Engineer: The target is a putative transcriptional regulator of a viral defense system from Aurantimonas, possibly a single domain of it.

Target sequence: MRELVDLPDATVRRIIDYVTASAYLTNGRHDFRIPHLVADAWAKEGYCVLRTNDVARRLGTTRRTACKAIARLLDAGVIRRVGTTPEGWGMYVPCLERGEEWRADYQERMNVQ

Starting minibinder: SEEEEEEDEEARALVARTRRAADRAIEEINNAEDEEDEDEIDELASEFYALAFEFAERFPNHRRGLHAVLSLLHQVPNAFTEAALRRQ

Co-folded model of the target and the binder:
Amino acid sequence: MRELVDLPDATVRRIIDYVTASAYLTNGRHDFRIPHLVADAWAKEGYCVLRTNDVARRLGTTRRTACKAIARLLDAGVIRRVGTTPEGWGMYVPCLERGEEWRADYQERMNVQ
Amino acid sequence: SEEEEEEDEEARALVARTRRAADRAIEEINNAEDEEDEDEIDELASEFYALAFEFAERFPNHRRGLHAVLSLLHQVPNAFTEAALRRQ
Repeated sequence: MRELVDLPDATVRRIIDYVTASAYLTNGRHDFRIPHLVADAWAKEGYCVLRTNDVARRLGTTRRTACKAIARLLDAGVIRRVGTTPEGWGMYVPCLERGEEWRADYQERMNVQ
Repeated sequence: SEEEEEEDEEARALVARTRRAADRAIEEINNAEDEEDEDEIDELASEFYALAFEFAERFPNHRRGLHAVLSLLHQVPNAFTEAALRRQ
């Protein structure tokens, strides 16, 4: 397990870009918090296991709402499924390119001004 | 050098501002009771994320600041979990 303090600066910047972009790309309160969980676990373990009961508890919501939020994030390309545990839980990674795209768009806007 | 010291001071000032924004969001999360409070949380969180994003743009090589901002990015979601557990 990699500790967050050991991350290269470039990786830290990618995570910052990703989680901030996710906040702007989602409209649901639950949607923007799940990318944080996925990025954090990815930074430590290389992937994130999302158990819907655990996600629901962490978000203060129902399991059904957590499932729907995960599905929306998959559809939006904010997270990507990379496997399934033996218990049947999904394994995900953050689509870090969404943060990189958001940064590029931001830099384009600031150059116009 | 003088330029490095000024950049470092500016970076630390933005980290402090980002921390204050995170703290405001966390305080509202801890005190939230209804739907109007949730809208305030979203606004405060948006301000926090904007500052974190600005930091990475302005000071992309300021290692201590980047890690401080990343630490703050974990604290806000953790506050939601803690608040939800207290309501149970």

Analyst: All structures and binding effects here are computed, not measured.

Engineer: Binder F53, in helix 2, packs against target T20, W102, R103 and Y106 and makes a backbone hydrogen bond with R103. What does F53L do?

Analyst: Predicted binding is reduced, and the starting design stays. The variant has no reliable pose to inspect, but leucine may be too small to replace the ring.

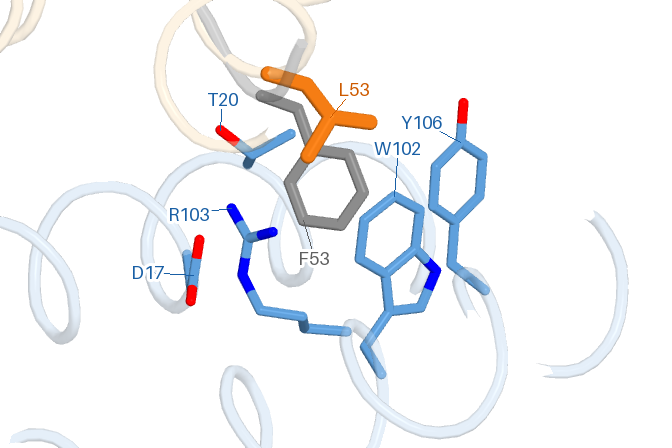
F53L beside target T20, W102, R103 and Y106, with the old side chain gray, the new one orange and target residues blue. These views use one predicted model apiece and draw its polar contacts as dashes; the description keeps to bonds found in a majority of the models.

Engineer: What about L70I with Q88V? L70, in helix 3, rests on target V12 and I15, while the terminal Q88 grazes target R57.

Analyst: Computed binding goes down sharply, so neither is kept. The pose is too uncertain to explain it. Both new residues are beta-branched, which helices tend to disfavor, but their effects cannot be separated.

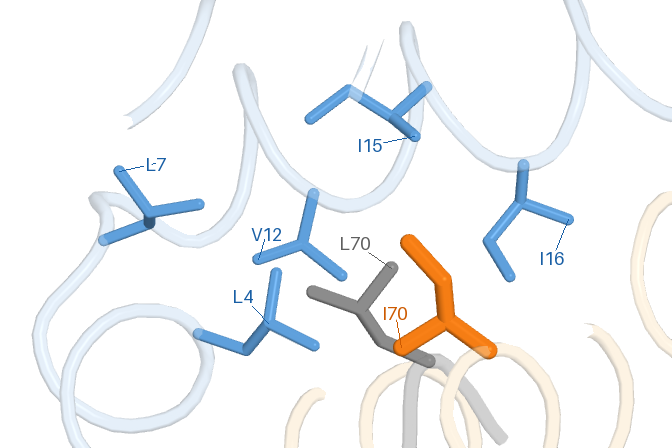
L70I near target V12, I15 and I16.

Engineer: In helix 2, E57 forms a salt bridge with target R103 and a hydrogen bond with target Q107. How does E57G fare?

Analyst: Predicted binding is improved, making this the current lead. Glycine only brushes R103. Binder A56 gains contact with target I16 and binder A84 with target G60, while binder L85 leaves target R57. Removing the side chain may let the helices settle better, outweighing the lost polar bonds.

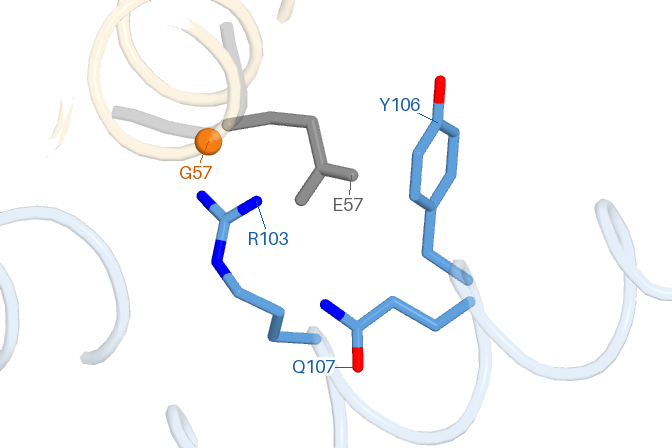
E57G with target R103, Y106 and Q107.

Engineer: H67, in helix 3, lies against target V5 and V12. And H67I?

Analyst: The predicted effect is negative, and the change is dropped. Isoleucine keeps V5 but loses V12, suggesting that greasiness alone is insufficient without the right shape or reach.

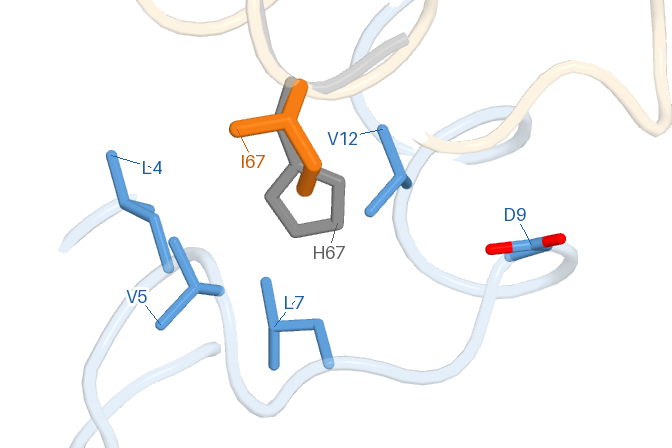
H67I near target V5, L7, D9 and V12.

Engineer: P60, in the loop after helix 2, touches target R13 and forms a backbone hydrogen bond with it. What happens with P60D?

Analyst: Computed binding goes down, so proline stays. Aspartate still touches R13 and adds a salt bridge, but the backbone bond disappears, as does binder F80's contact with target R29. Proline's rigidity may hold the loop in a useful shape.

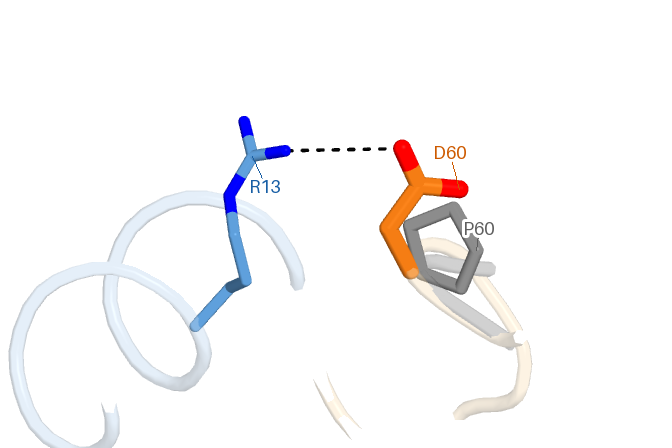
P60D next to target R13.

Engineer: A56, in helix 2, sits against target I16. What does A56G give?

Analyst: Predicted binding is reduced, and alanine is retained. Glycine loses I16 and just skims target R103. Binder L73 also loses packing against target H36, and binder A84 against target G60. The methyl group probably fills a small gap and steadies the helix.

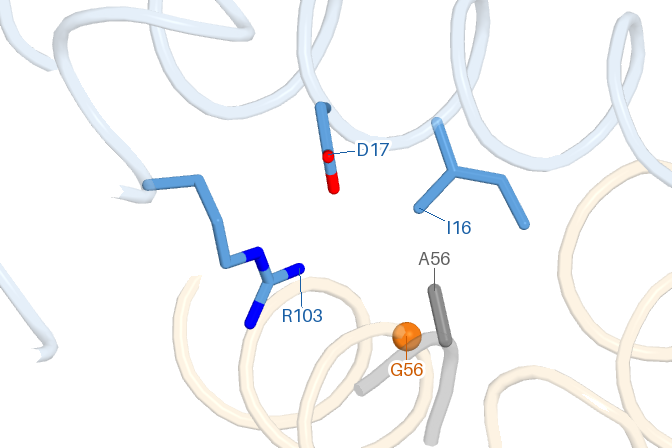
A56G with target I16, D17 and R103.

Engineer: In the current lead, H74 in helix 3 leans on target D40. How about H74N?

Analyst: Predicted binding is essentially unchanged, and the change is not adopted. Asparagine makes no lasting target contact, so that touch on D40 seems to contribute little.

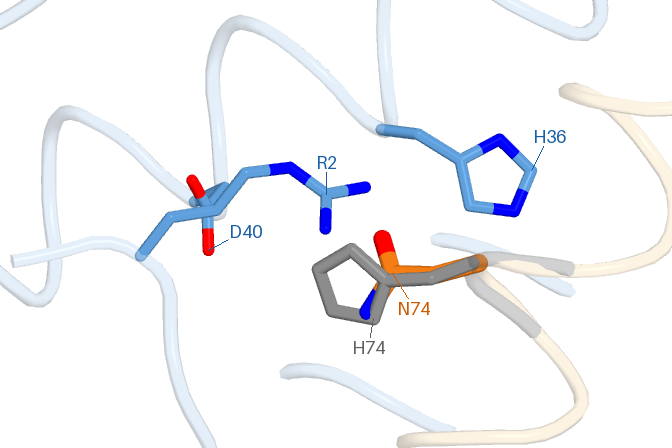
H74N near target H36 and D40.

Engineer: P77 sits within helix 3, against target R33 and H36. What comes of P77N?

Analyst: Computed binding goes up substantially, and this becomes the current lead. Asparagine hydrogen-bonds to R33 and still packs against H36. Binder E38 gains a salt bridge with target R29, although binder L73 loses its H36 contacts and binder F80 leaves R29. Replacing proline likely regularizes the helix while offering an amide to polar neighbors.

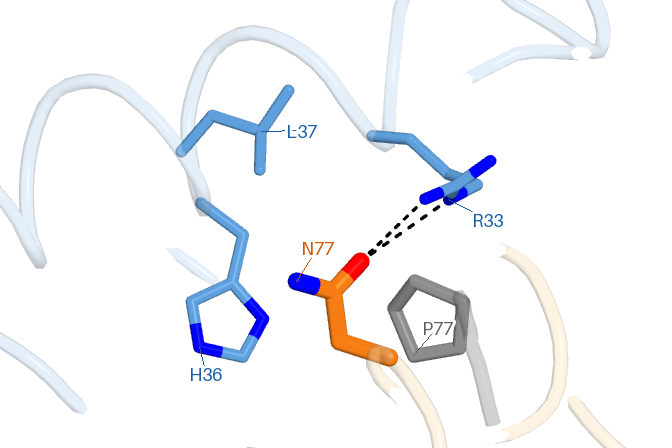
P77N with target R33, H36 and L37.

Engineer: Take Y49F with F80E. Y49, in helix 2, contacts target T20 and F32, and F80, in helix 3, contacts target F32 and R33.

Analyst: The predicted effect is strongly negative, and both are discarded. F49 adds target A23, while E80 keeps its neighbors and gains a backbone hydrogen bond with R33. Binder N77 and T81 lose their hydrogen bonds to R33, with N77 switching to target H36. A carboxylate beside F32 may be costly, but neither change is tested alone.

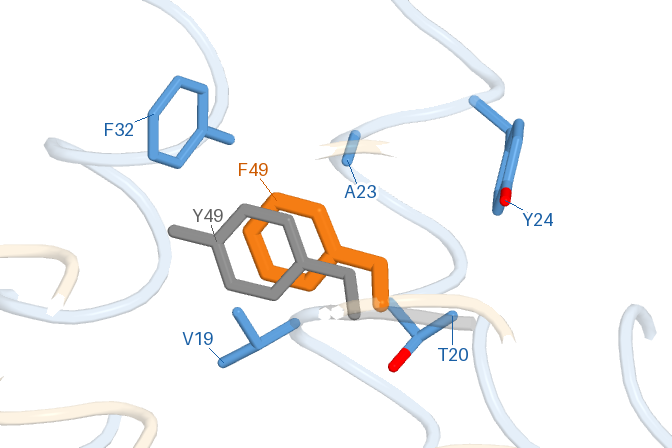
Y49F near target T20, A23 and F32.

Engineer: What of D42E with F53W, both in helix 2? D42 has a salt bridge to target R29, and F53 still meets target T20, W102, R103 and Y106.

Analyst: Computed binding stays about level, so the current lead stands. E42 preserves the bridge and reaches target F32, and W53 keeps the phenylalanine's contacts. Conserving the charge and the aromatic character appears sufficient.

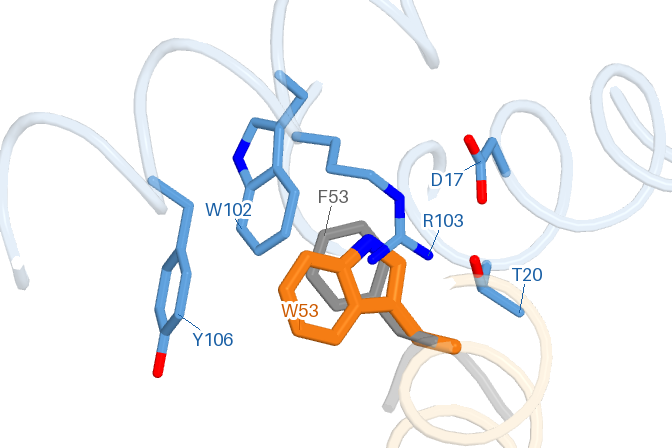
F53W among target T20, W102, R103 and Y106.

Engineer: And F53L on the current lead, where the ring has those same partners?

Analyst: Predicted binding is greatly reduced, and F53 remains. Leucine holds target R103 and Y106 but loses T20 and W102. New packing by binder L66 and L70 on target I16, and binder L73 on target V19, does not compensate. Spanning this site seems to take an aromatic ring.

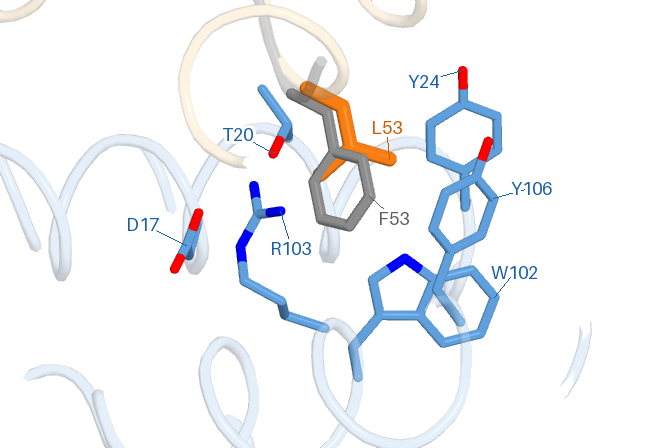
F53L with target T20, W102, R103 and Y106.

Engineer: How does P60Y with L73M compare? P60 has its packing and backbone bond with target R13, and L73, in helix 3, touches target I16.

Analyst: Computed binding goes down, and neither carries forward. Methionine extends to target V19 as well. Tyrosine touches R13 but loses the backbone bond, as aspartate does. That hints at the loop, though methionine could share the blame.

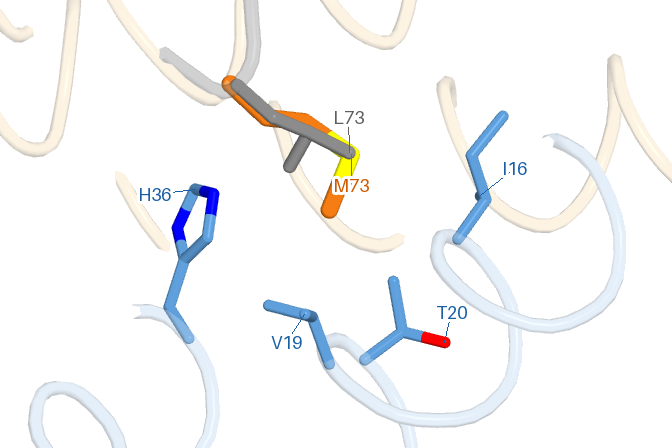
L73M near target I16 and V19.

Engineer: E7, in helix 1, has no persistent contact with the target. What does E7I do?

Analyst: Predicted binding is practically unchanged, and E7 stays. Isoleucine makes no lasting contact either, as fits a position away from the interface.

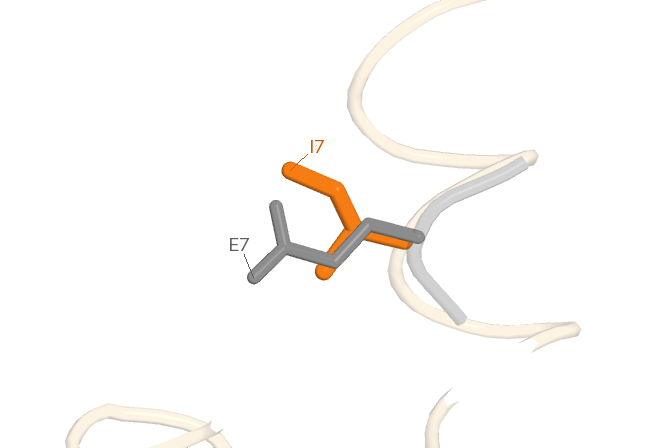
E7I, with no target residue close enough to draw.

Engineer: Consider G57Q with R63A. Binder G57 barely reaches target R103, while R63, in helix 3, packs against target D9 and forms a salt bridge with it.

Analyst: Computed binding goes down steeply, so both are dropped. Glutamine meets target Y106 and Q107, and the backbone bond with R103 passes from binder F53 to A56. A63 scarcely touches D9, and binder L66 leaves it, though binder H67 gains a hydrogen bond there. The lost bridge, renewed bulk at 57, or both could be responsible.

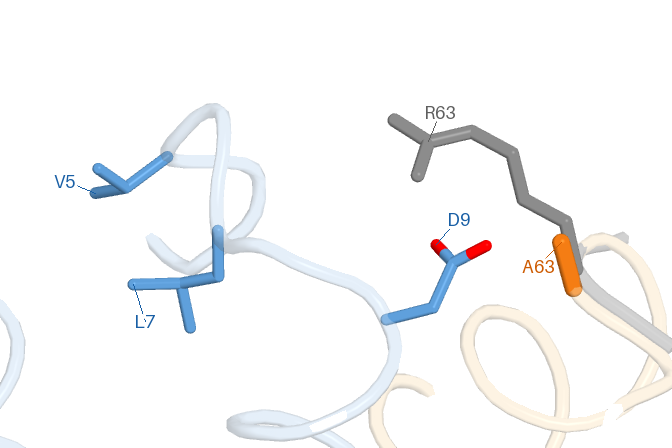
R63A with target V5, L7 and D9.

Engineer: Binder A56 still rests on target I16. What about A56I?

Analyst: The effect on predicted binding is large and negative, so alanine stays. Isoleucine touches target I16 and W102 and makes a backbone bond with target R103, but the pose shifts. Binder F53 loses W102, binder Y49 loses target T20, and binder E38 loses its bridge to target R29. The gap apparently fits a methyl group and little more.

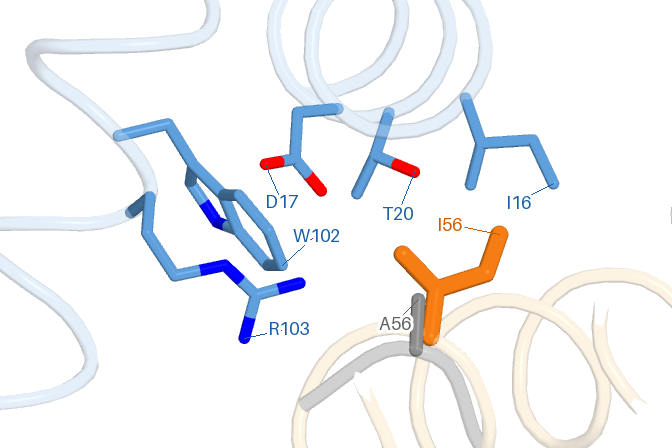
A56I near target I16, W102 and R103, with the old binder laid onto the new pose.

Engineer: What happens with Y49L and H67R together? Y49 lies on target T20 and F32, and H67 on target V5 and V12.

Analyst: Predicted binding is improved, and the pair enters the current lead. Leucine keeps both contacts. Arginine retains V5, hydrogen-bonds to the backbone of target L7 and forms a salt bridge with target D9. Binder L70 gains target L4, and binder H74 and N77 add contacts with target H36. Arginine's reach and charge plausibly suit this spot, though the credit cannot be divided.

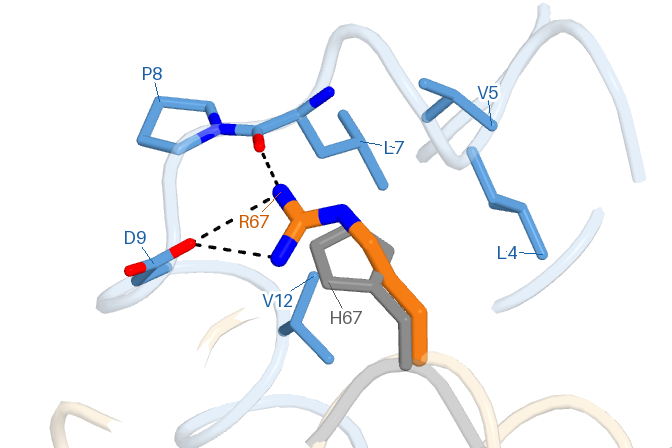
H67R beside target V5, L7, D9 and V12.

Engineer: The binder's terminal Q88 lightly touches target R57 and G60. And Q88E?

Analyst: Computed binding hardly moves, so glutamine is kept. Glutamate packs against R57 without a salt bridge, and binder L73 picks up target V19. The chain end may be too mobile to matter much.

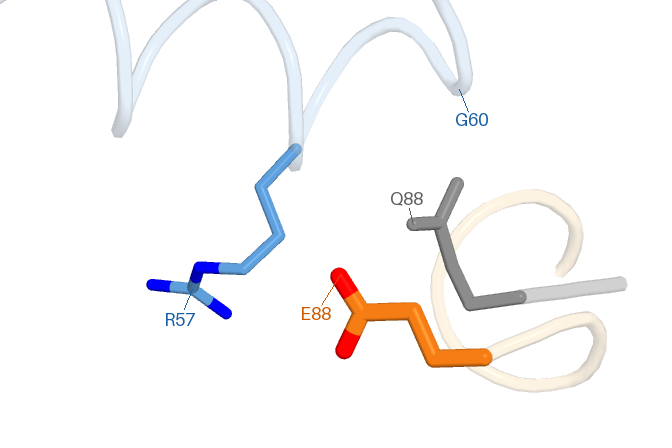
Q88E near target R57 and G60.

Engineer: How about D39S with L66R? D39, in helix 2, grazes target R29, and L66, in helix 3, packs against target D9 and R13.

Analyst: The predicted effect is negative, and neither is adopted. Serine has no steady contact. Arginine bridges to D9, bonds to its backbone and touches target V12, R13 and I16. However, binder A56 loses I16, binder P60 loses packing on R13, and binder R63 loses its bond to target V5's backbone. Arginine may crowd its neighbors, but serine's part is unresolved.

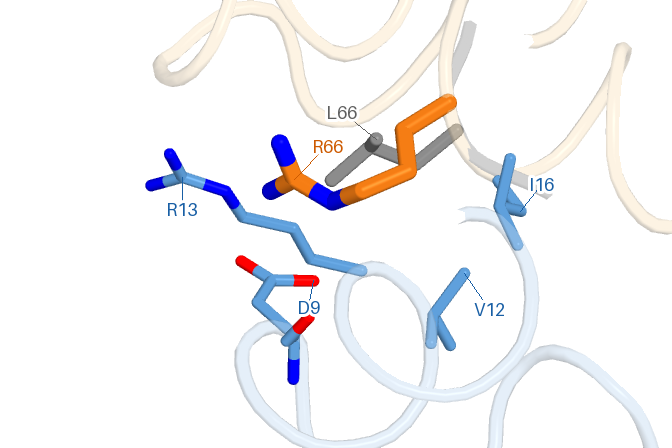
L66R among target D9, V12, R13 and I16.

Engineer: Which design is best overall?

Analyst: The one carrying Y49L, E57G, H67R and P77N. Its predicted binding is greatly improved over the start, with a confidently modelled interface.

Final sequence: SEEEEEEDEEARALVARTRRAADRAIEEINNAEDEEDEDEIDELASEFLALAFEFAGRFPNHRRGLRAVLSLLHQVNNAFTEAALRRQ

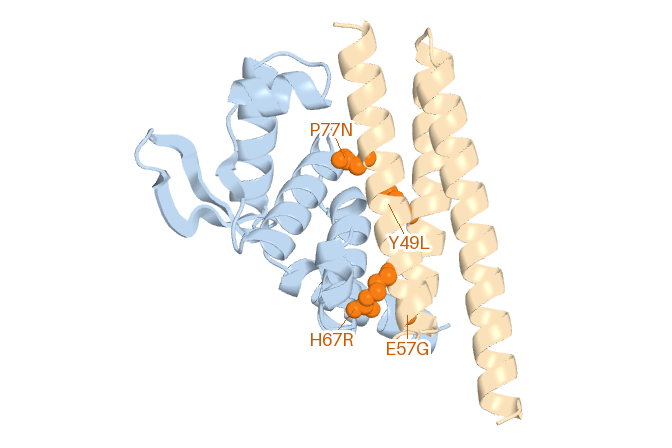
The final complex, with the target pale blue, the binder pale orange and side chains that differ from the start as orange spheres.

Engineer: What does this target want from a binder?

Analyst: Along binder helix 2, the predictions favor an aromatic ring at 53, spanning target T20, W102, R103 and Y106, with alanine at 56 and glycine at 57. Leucine serves at 49 against target T20 and F32, and acidic residues at 38 and 42 pair with target R29. Proline suits the loop at 60, beside target R13.

Along helix 3, the favored design covers target L4, V12 and I16 with the hydrophobic group L66, V69, L70 and L73. Arginines at 63 and 67 meet target D9, asparagine at 77 bonds to target H36, and F80 lies against target R33. Support for the residues at 49, 63, 66, 67, 70, 73 and 80 is less direct, since those preferences rest on paired changes, and 38 and 69 are never varied. Positions 7, 74 and 88 tolerate the changes tried on them alone.

The predictions argue against leucine at 53, glycine or isoleucine at 56, aspartate at 60, isoleucine at 67 and proline at 77. They also caution against adding a salt bridge or extra bulk where it disrupts the contacts around it.